Scientist: How can a nanobody grip a largely helical site where polar and charged side chains lie beside a hydrophobic patch? The target is the toxin of the YafQ-DinJ toxin-antitoxin system.

Target: MREVVLTASFKKDYKRLSRSGQHDMQRLQEVTTKLANDDFLDEKYRDHALIGNWQDCRECHIKPDWLLIYQLRENELILVRTGSHSDLF

Starting nanobody: QVQLQESGGGLVQPGGSLRLSCAASGFSISTDLMSWVRQAPGEGREWVSSITSSTGYKYYADSVKGRFTIARDNVKNTLYLLMDSLKSDDTAVYYCARIFLFVGDNSWGQGTQVTVSS

Predicted starting complex, target first:
């Protein structure tokens, strides 16, 4: 599995979501584990590349309004941001 | 209280087999992704295997593929690691973990020692 790297921004997002009590962080871990093992995500996760200022990033949906923004590098999975669409955009 | 208790380690010869157990209490292992992680002396933690909550899909580190099998028994609320064809490089303390990727809850217990030596 790829090395999972957490950005400072992701750590802040993670703390905010985990403290809300409205987010099951096991769901984020399961999606992250799939990505780190180069597995395909099911269609419901709506995984796709981002453009513009998010060059080299991808986005998927942990839930309909719970997004994960990440990058794939040679041997790394970089977790960039997580949160609602309005939180991130 | 969430608790995880590992057992089943020991001393084995190369090529030997062991079954590790992780008894869970305070939550149902059927609802969570569960993992095995190991730490050799003087080394950092190494992820070994995971089993997903919903489908029971299994992932393995390249170093253990084809030799180790992760399994769970939802009735006994117990996670297993079946280890075959053990090598000296498998010598480590083995931990089961509920969350291993993120900062915060690294709830792993005392672990169970596996030593592979002739």
């Amino acid at each position: 599995m790829r090395e999972v790297v957490l950005t400072a921004s992701f750590k802040k997002d993670y703390k905010r979501l985990s403290r809300s009590g409205q987010h099951d962080m096991q769901r984020l871990q399961e999606v992250t584990t799939k990505l780190a093992n180069d597995d395909f995500l099911d269609e419901k996760y709506r995984d796709h590349a981002l453009i513009g200022n998010w060059q080299d990033c991808r986005e998927c949906h942990i839930k309909p309004d719970w997004l994960l923004i990440y990058q794939l590098r040679e041997n790394e999975l970089i977790l960039v941001r997580t949160g609602s669409h309005s939180d991130l955009f | 209280q969430v608790q995880l208790q590992e057992s089943g380690g020991g001393l084995v010869q190369p090529g030997g087999s062991l079954r590790l157990s992780c008894a869970a209490s305070g939550f149902s292992i059927s609802t969570d992704l569960m993992s095995w992680v190991r730490q050799a002396p003087g080394e950092g933690r190494e992820w070994v295997s995971s089993i997903t909550s919903s489908t029971g899909y299994k992932y393995y580190a390249d170093s253990v593929k084809g030799r180790f099998t992760i399994a769970r028994d939802n009735v006994k609320n117990t996670l297993y690691l079946l280890m075959d064809s053990l090598k000296s490089d498998d010598t480590a303390v083995y931990y089961c973990a509920r969350i291993f990727l993120f900062v915060g809850d690294n709830s792993w217990g005392q672990g169970t020692q596996v030593t592979v030596s002739s």

Colleague: All structures and outcomes here are computed, and none is measured. Numbering is sequential along each chain, not an antibody scheme. Initially, the binder's CDR1 loop lies near target Q26, CDR2 spans E30 to D39, and CDR3 covers Q29 and the hydrophobic patch.

Scientist: Would you expect L101I in CDR3 to loosen the binder's hold?

Colleague: Yes, the predicted hold loosens. Isoleucine still touches target V4, Q29 and T32, but loses leucine's backbone hydrogen bond to Q29. Branching nearer the backbone may disturb how the loop sits.

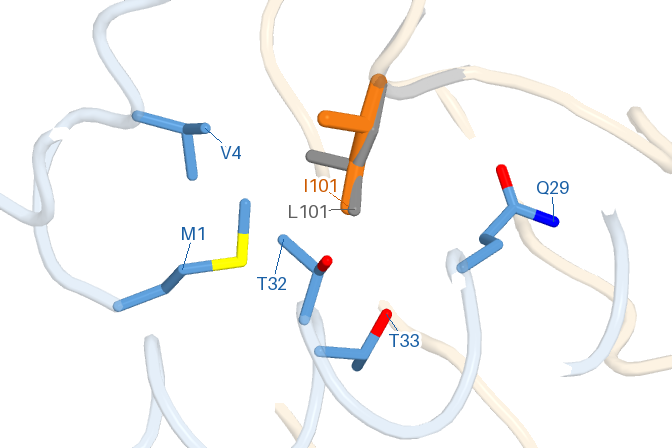
L101I near target V4, Q29 and T32, with the old side chain gray, the new one orange and target residues blue. These views use one predicted model apiece and draw its polar contacts as dashes; the text follows the consensus of the predictions, so the two can differ.

Scientist: I'm tempted to drop F100V in CDR3. Would I miss a better binder?

Colleague: No, predicted binding declines. Phenylalanine touches target M1 and Q29, with a backbone hydrogen bond to Q29, while valine finds no lasting partner. CDR2 gains contacts as CDR1 loses some.

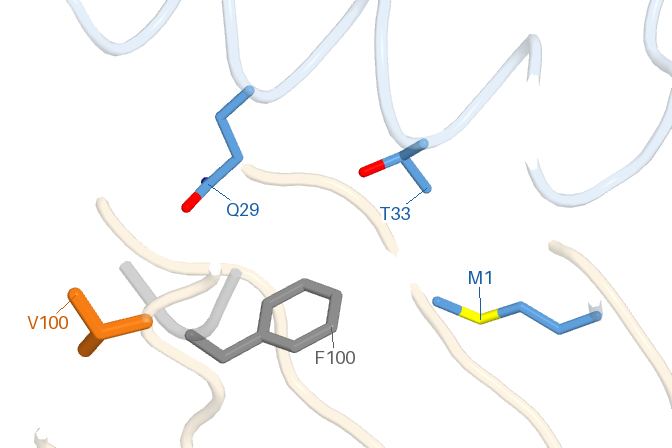
F100V near target M1, Q29 and T33.

Scientist: Does I99N in CDR3 improve complementarity?

Colleague: No, modelled binding worsens. Isoleucine simply rests against target Q29, while asparagine adds hydrogen bonds to Q26 and Q29. But binder R98 loses its backbone bonds to both, which may outweigh the gain.

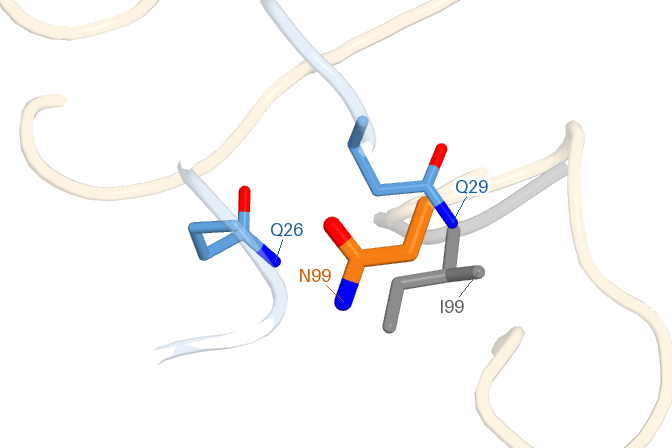
I99N near target Q26 and Q29.

Scientist: Does Y59R in CDR2 make the binder stick better?

Colleague: No, predicted binding is far worse. Tyrosine lies against target T33, K34, N37 and D39 and hydrogen-bonds to D39. The arginine candidate cannot be placed reliably, which suggests that a charge opposite to D39 is no substitute for the ring and hydroxyl.

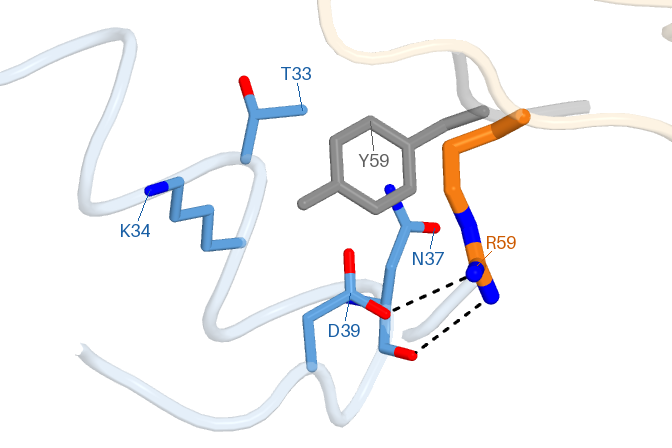
Y59R near target T33, K34, N37 and D39.

Scientist: Would T52N in CDR2 loosen the hold?

Colleague: Yes, the computed hold weakens greatly. Threonine sits against target E30, and asparagine leaves the binding arrangement uncertain. The fit may depend on threonine's particular shape.

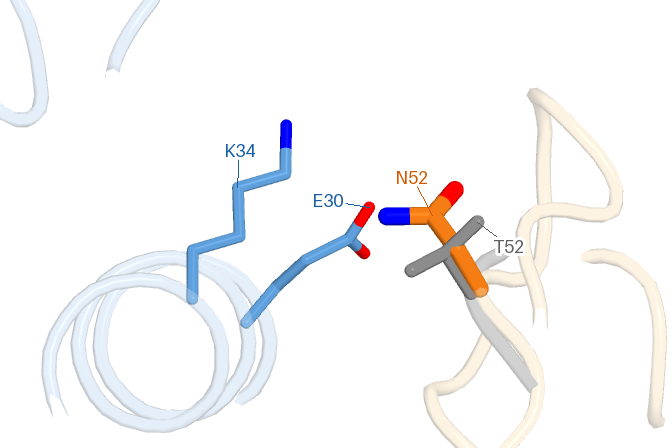
T52N laid onto the earlier design's pose, near target E30 and K34.

Scientist: Would dropping F100N mean missing a better binder?

Colleague: Yes, keep it; it is predicted to bind better and becomes the best design so far. Asparagine gives up phenylalanine's hold on target M1 and Q29, only grazing Y14 and Q29. Binder T52 gains contact with target T33, and binder T55 bonds to target E30, while CDR1 loses contacts. Valine brings those shifts too, so the contacts don't explain the opposite outcomes.

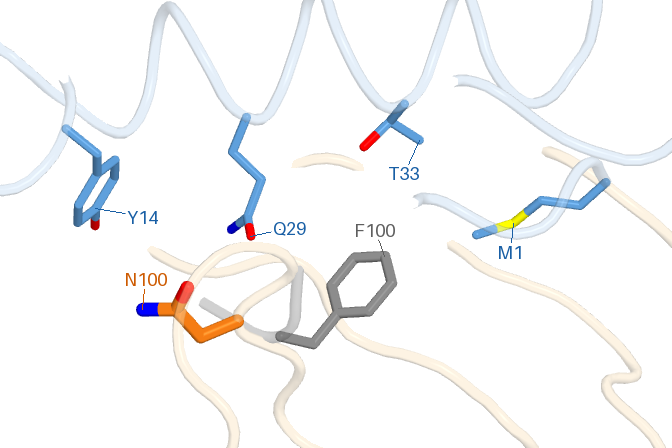
F100N near target M1, Y14 and Q29.

Scientist: Do T55G and Y57S in CDR2, with V103G in CDR3, improve the fit?

Colleague: No, predicted binding falls below that of the F100N design. Binder G55 loses threonine's hydrogen bond to target E30, and G103 loses valine's contact with target Y14. Binder S57 hydrogen-bonds to target K34, where tyrosine rests against it. The glycines may remove useful contacts, but no replacement is isolated.

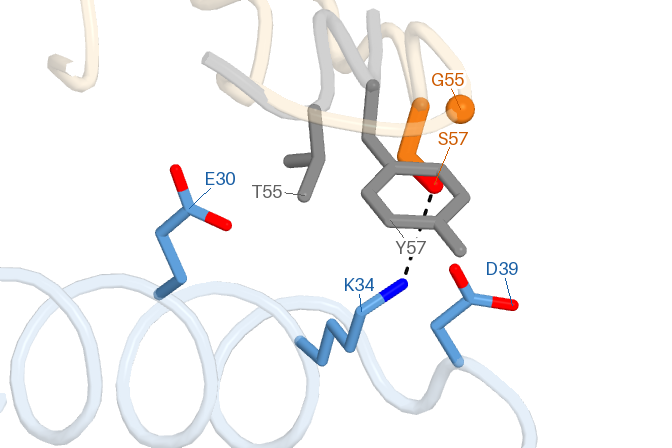
Y57S and T55G near target E30, K34 and D39.

Scientist: Does F102H in CDR3 make it stick better?

Colleague: No, computed binding is much worse, with no dependable pose. Phenylalanine nestles among target F10, Y14, L28, Q29, T32 and L79. This mostly hydrophobic patch probably suits it better than the smaller, more polar histidine.

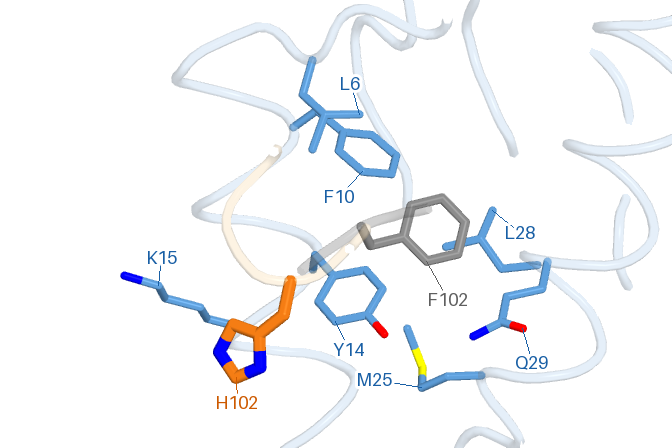
F102H near target F10, Y14, L28 and Q29.

Scientist: Would you expect T52S to weaken the grip?

Colleague: Yes, the predicted grip weakens sharply, and the binder's placement becomes uncertain. Threonine now touches target E30 and T33. Serine keeps the hydroxyl but lacks the methyl, so, as with asparagine, polarity alone seems insufficient.

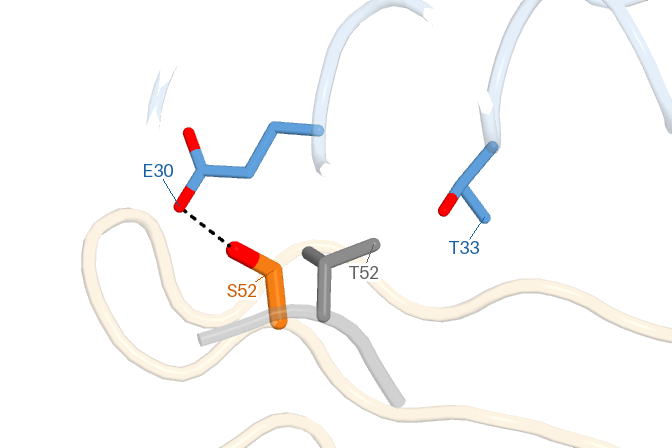
T52S near target E30 and T33.

Scientist: If I drop L33F in CDR1, do I miss a better binder?

Colleague: No, modelled binding declines steeply. Leucine touches target Q29, and phenylalanine also reaches E30 and T33. However, binder T52 loses target T33, and binder Y59 loses its contact and hydrogen bond with target D39. The larger ring may push CDR2 out of position.

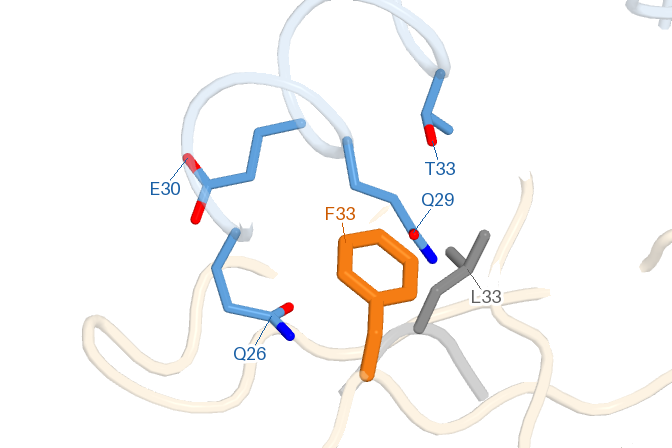
L33F near target Q29, E30 and T33.

Scientist: Do T55R, Y57E and L101Q together improve complementarity?

Colleague: No, predicted binding worsens. Binder R55 trades threonine's side-chain bond to target E30 for a backbone bond and approaches the like charge of target K44. Binder E57 replaces tyrosine's contact with target K34 with a salt bridge, but sits near negative D39. Binder Q101 bonds to target T33, giving up leucine's contacts with Q29 and T32, including the backbone bond. Repulsion and lost packing could both contribute.

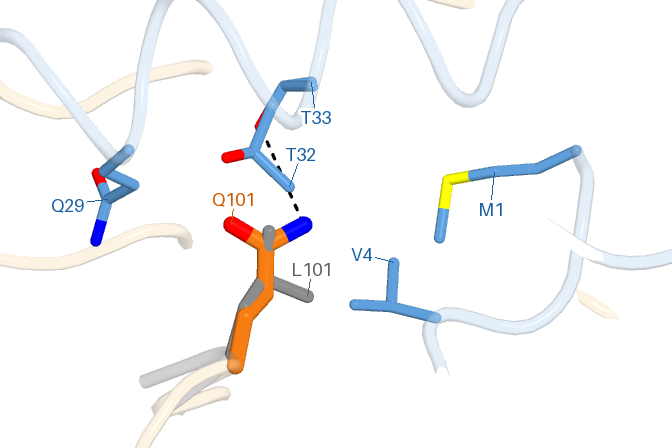
L101Q near target Q29, T32 and T33.

Scientist: Does T31G in CDR1 make the binder stick better?

Colleague: Yes, predicted binding improves, and T31G joins F100N in the best design so far. Threonine has a backbone hydrogen bond to target Q26, which glycine hardly reaches. The contacts don't account for the gain, though glycine's backbone freedom might ease the loop.

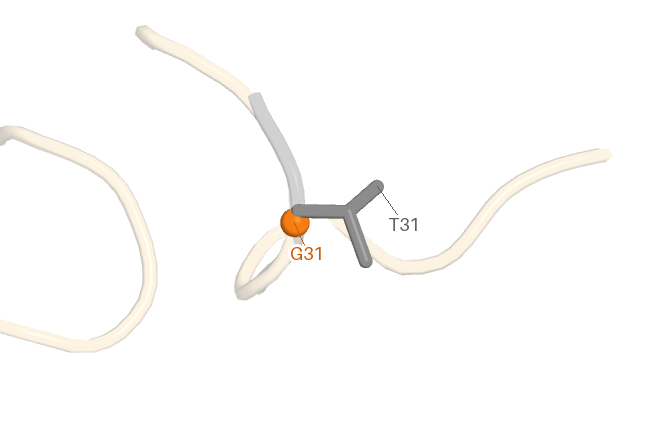
T31G, with no target residue close enough to be drawn.

Scientist: Would S54L and Y57S in CDR2, with V103T in CDR3, loosen the hold?

Colleague: No, the computed hold tightens, and all three carry forward. Serine at binder position 54 only brushes target E30, whereas leucine lies against R27 and E30 and makes a backbone bond to E30. Binder S57 swaps ring contact for a hydrogen bond to target K34, and T103 keeps valine's contact with target Y14. Target E30 also gains bonds from binder T52 and T55 while losing one from S53. Leucine may help by covering the hydrocarbon stems of charged side chains, but the credit belongs to the combination.

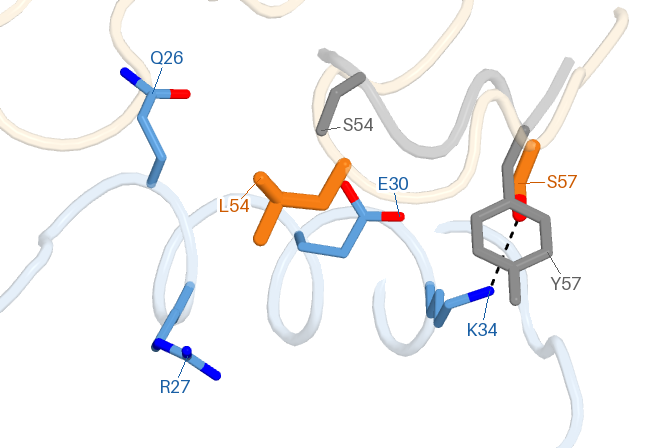
S54L and Y57S near target R27, E30 and K34.

Scientist: I'm tempted to drop the candidate with L54G, S57Y and I99L. Would I miss a better binder?

Colleague: No, predicted binding falls far below the best design so far. The binder shifts, and G54 loses leucine's contacts with target R27 and E30. Binder Y57 touches target Q26 instead of bonding to K34, and binder L99 touches target V4 instead of bonding to Q29. Other CDR2 hydrogen bonds vanish too, but no single replacement can be blamed.

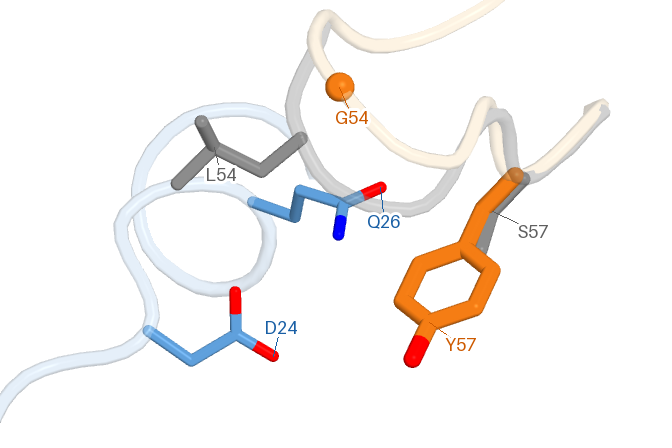
S57Y and L54G near target D24 and Q26, with the old binder laid onto the new pose.

Scientist: Do L54W, N100Y and L101M improve the fit?

Colleague: No, modelled binding worsens. Binder W54 preserves leucine's contacts with target R27 and E30, and M101 preserves those with target Q29 and T32. Binder Y100, like asparagine, only skims the surface. Such similar contacts leave the decline unexplained.

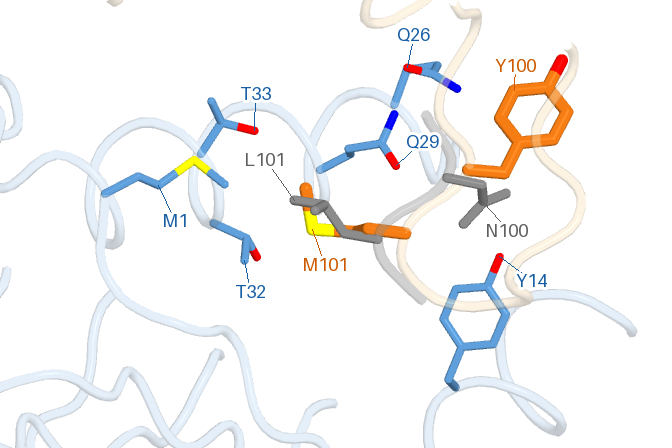
L101M and N100Y near target Y14, Q26, Q29 and T32.

Scientist: Does Y59N make the binder stick better?

Colleague: No, predicted binding is far worse. The binder adopts a different pose, with asparagine just grazing target E30 and tyrosine's contacts with T33, K34, N37 and D39 gone. Together with Y59R, this suggests that hydrogen-bonding ability alone cannot replace tyrosine's broad ring.

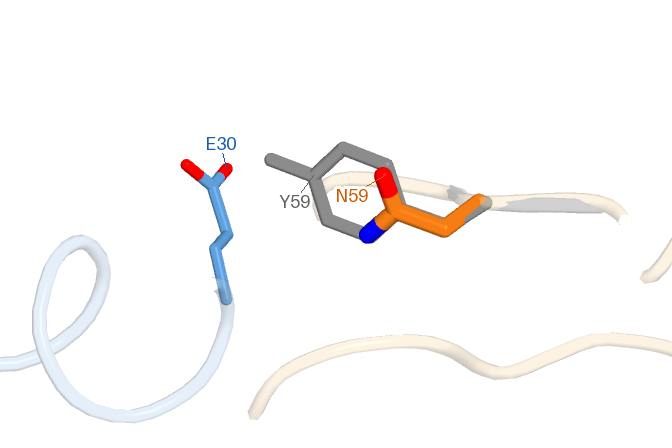
Y59N near target E30, with the old binder laid onto the new pose.

Scientist: Which design is best overall?

Colleague: The one carrying T31G, S54L, Y57S, F100N and V103T. It is predicted to bind far better than the start, with a confidently modelled interface.

Final nanobody: QVQLQESGGGLVQPGGSLRLSCAASGFSISGDLMSWVRQAPGEGREWVSSITSLTGSKYYADSVKGRFTIARDNVKNTLYLLMDSLKSDDTAVYYCARINLFTGDNSWGQGTQVTVSS

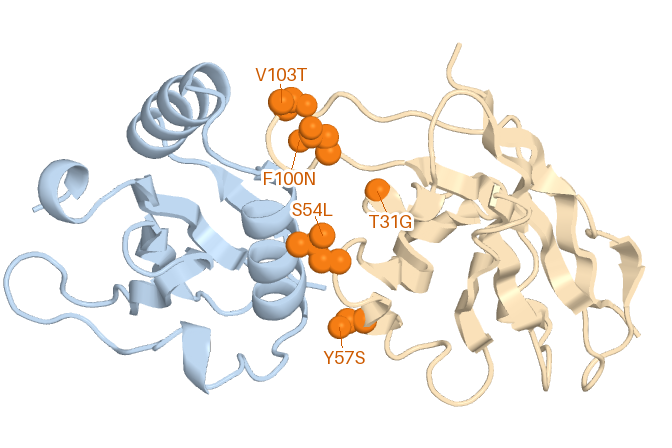
The whole final complex, with the target pale blue, the binder pale orange and side chains that differ from the start as orange spheres.

Scientist: So what does this target want from a binder?

Colleague: The predictions favor two aromatic anchors on the binder: F102 in the hydrophobic patch around target F10, Y14, L28 and L79, and Y59 lying across target T33, K34 and N37 while bonding to D39. Between them, binder T52, L54 and T55 surround target E30 with packing and hydrogen bonds, and threonine is strongly preferred over serine or asparagine at 52. The aliphatic binder residues I99 and L101 hold target Q29 through backbone bonds.

They also favor glycine at binder position 31 and asparagine at 100, although both make little contact. L54, S57 and T103 are supported only as a set. They disfavor polar replacements of the anchors, a bulky ring at binder position 33, and added contacts that cost the binder its hold on target Q29 or D39.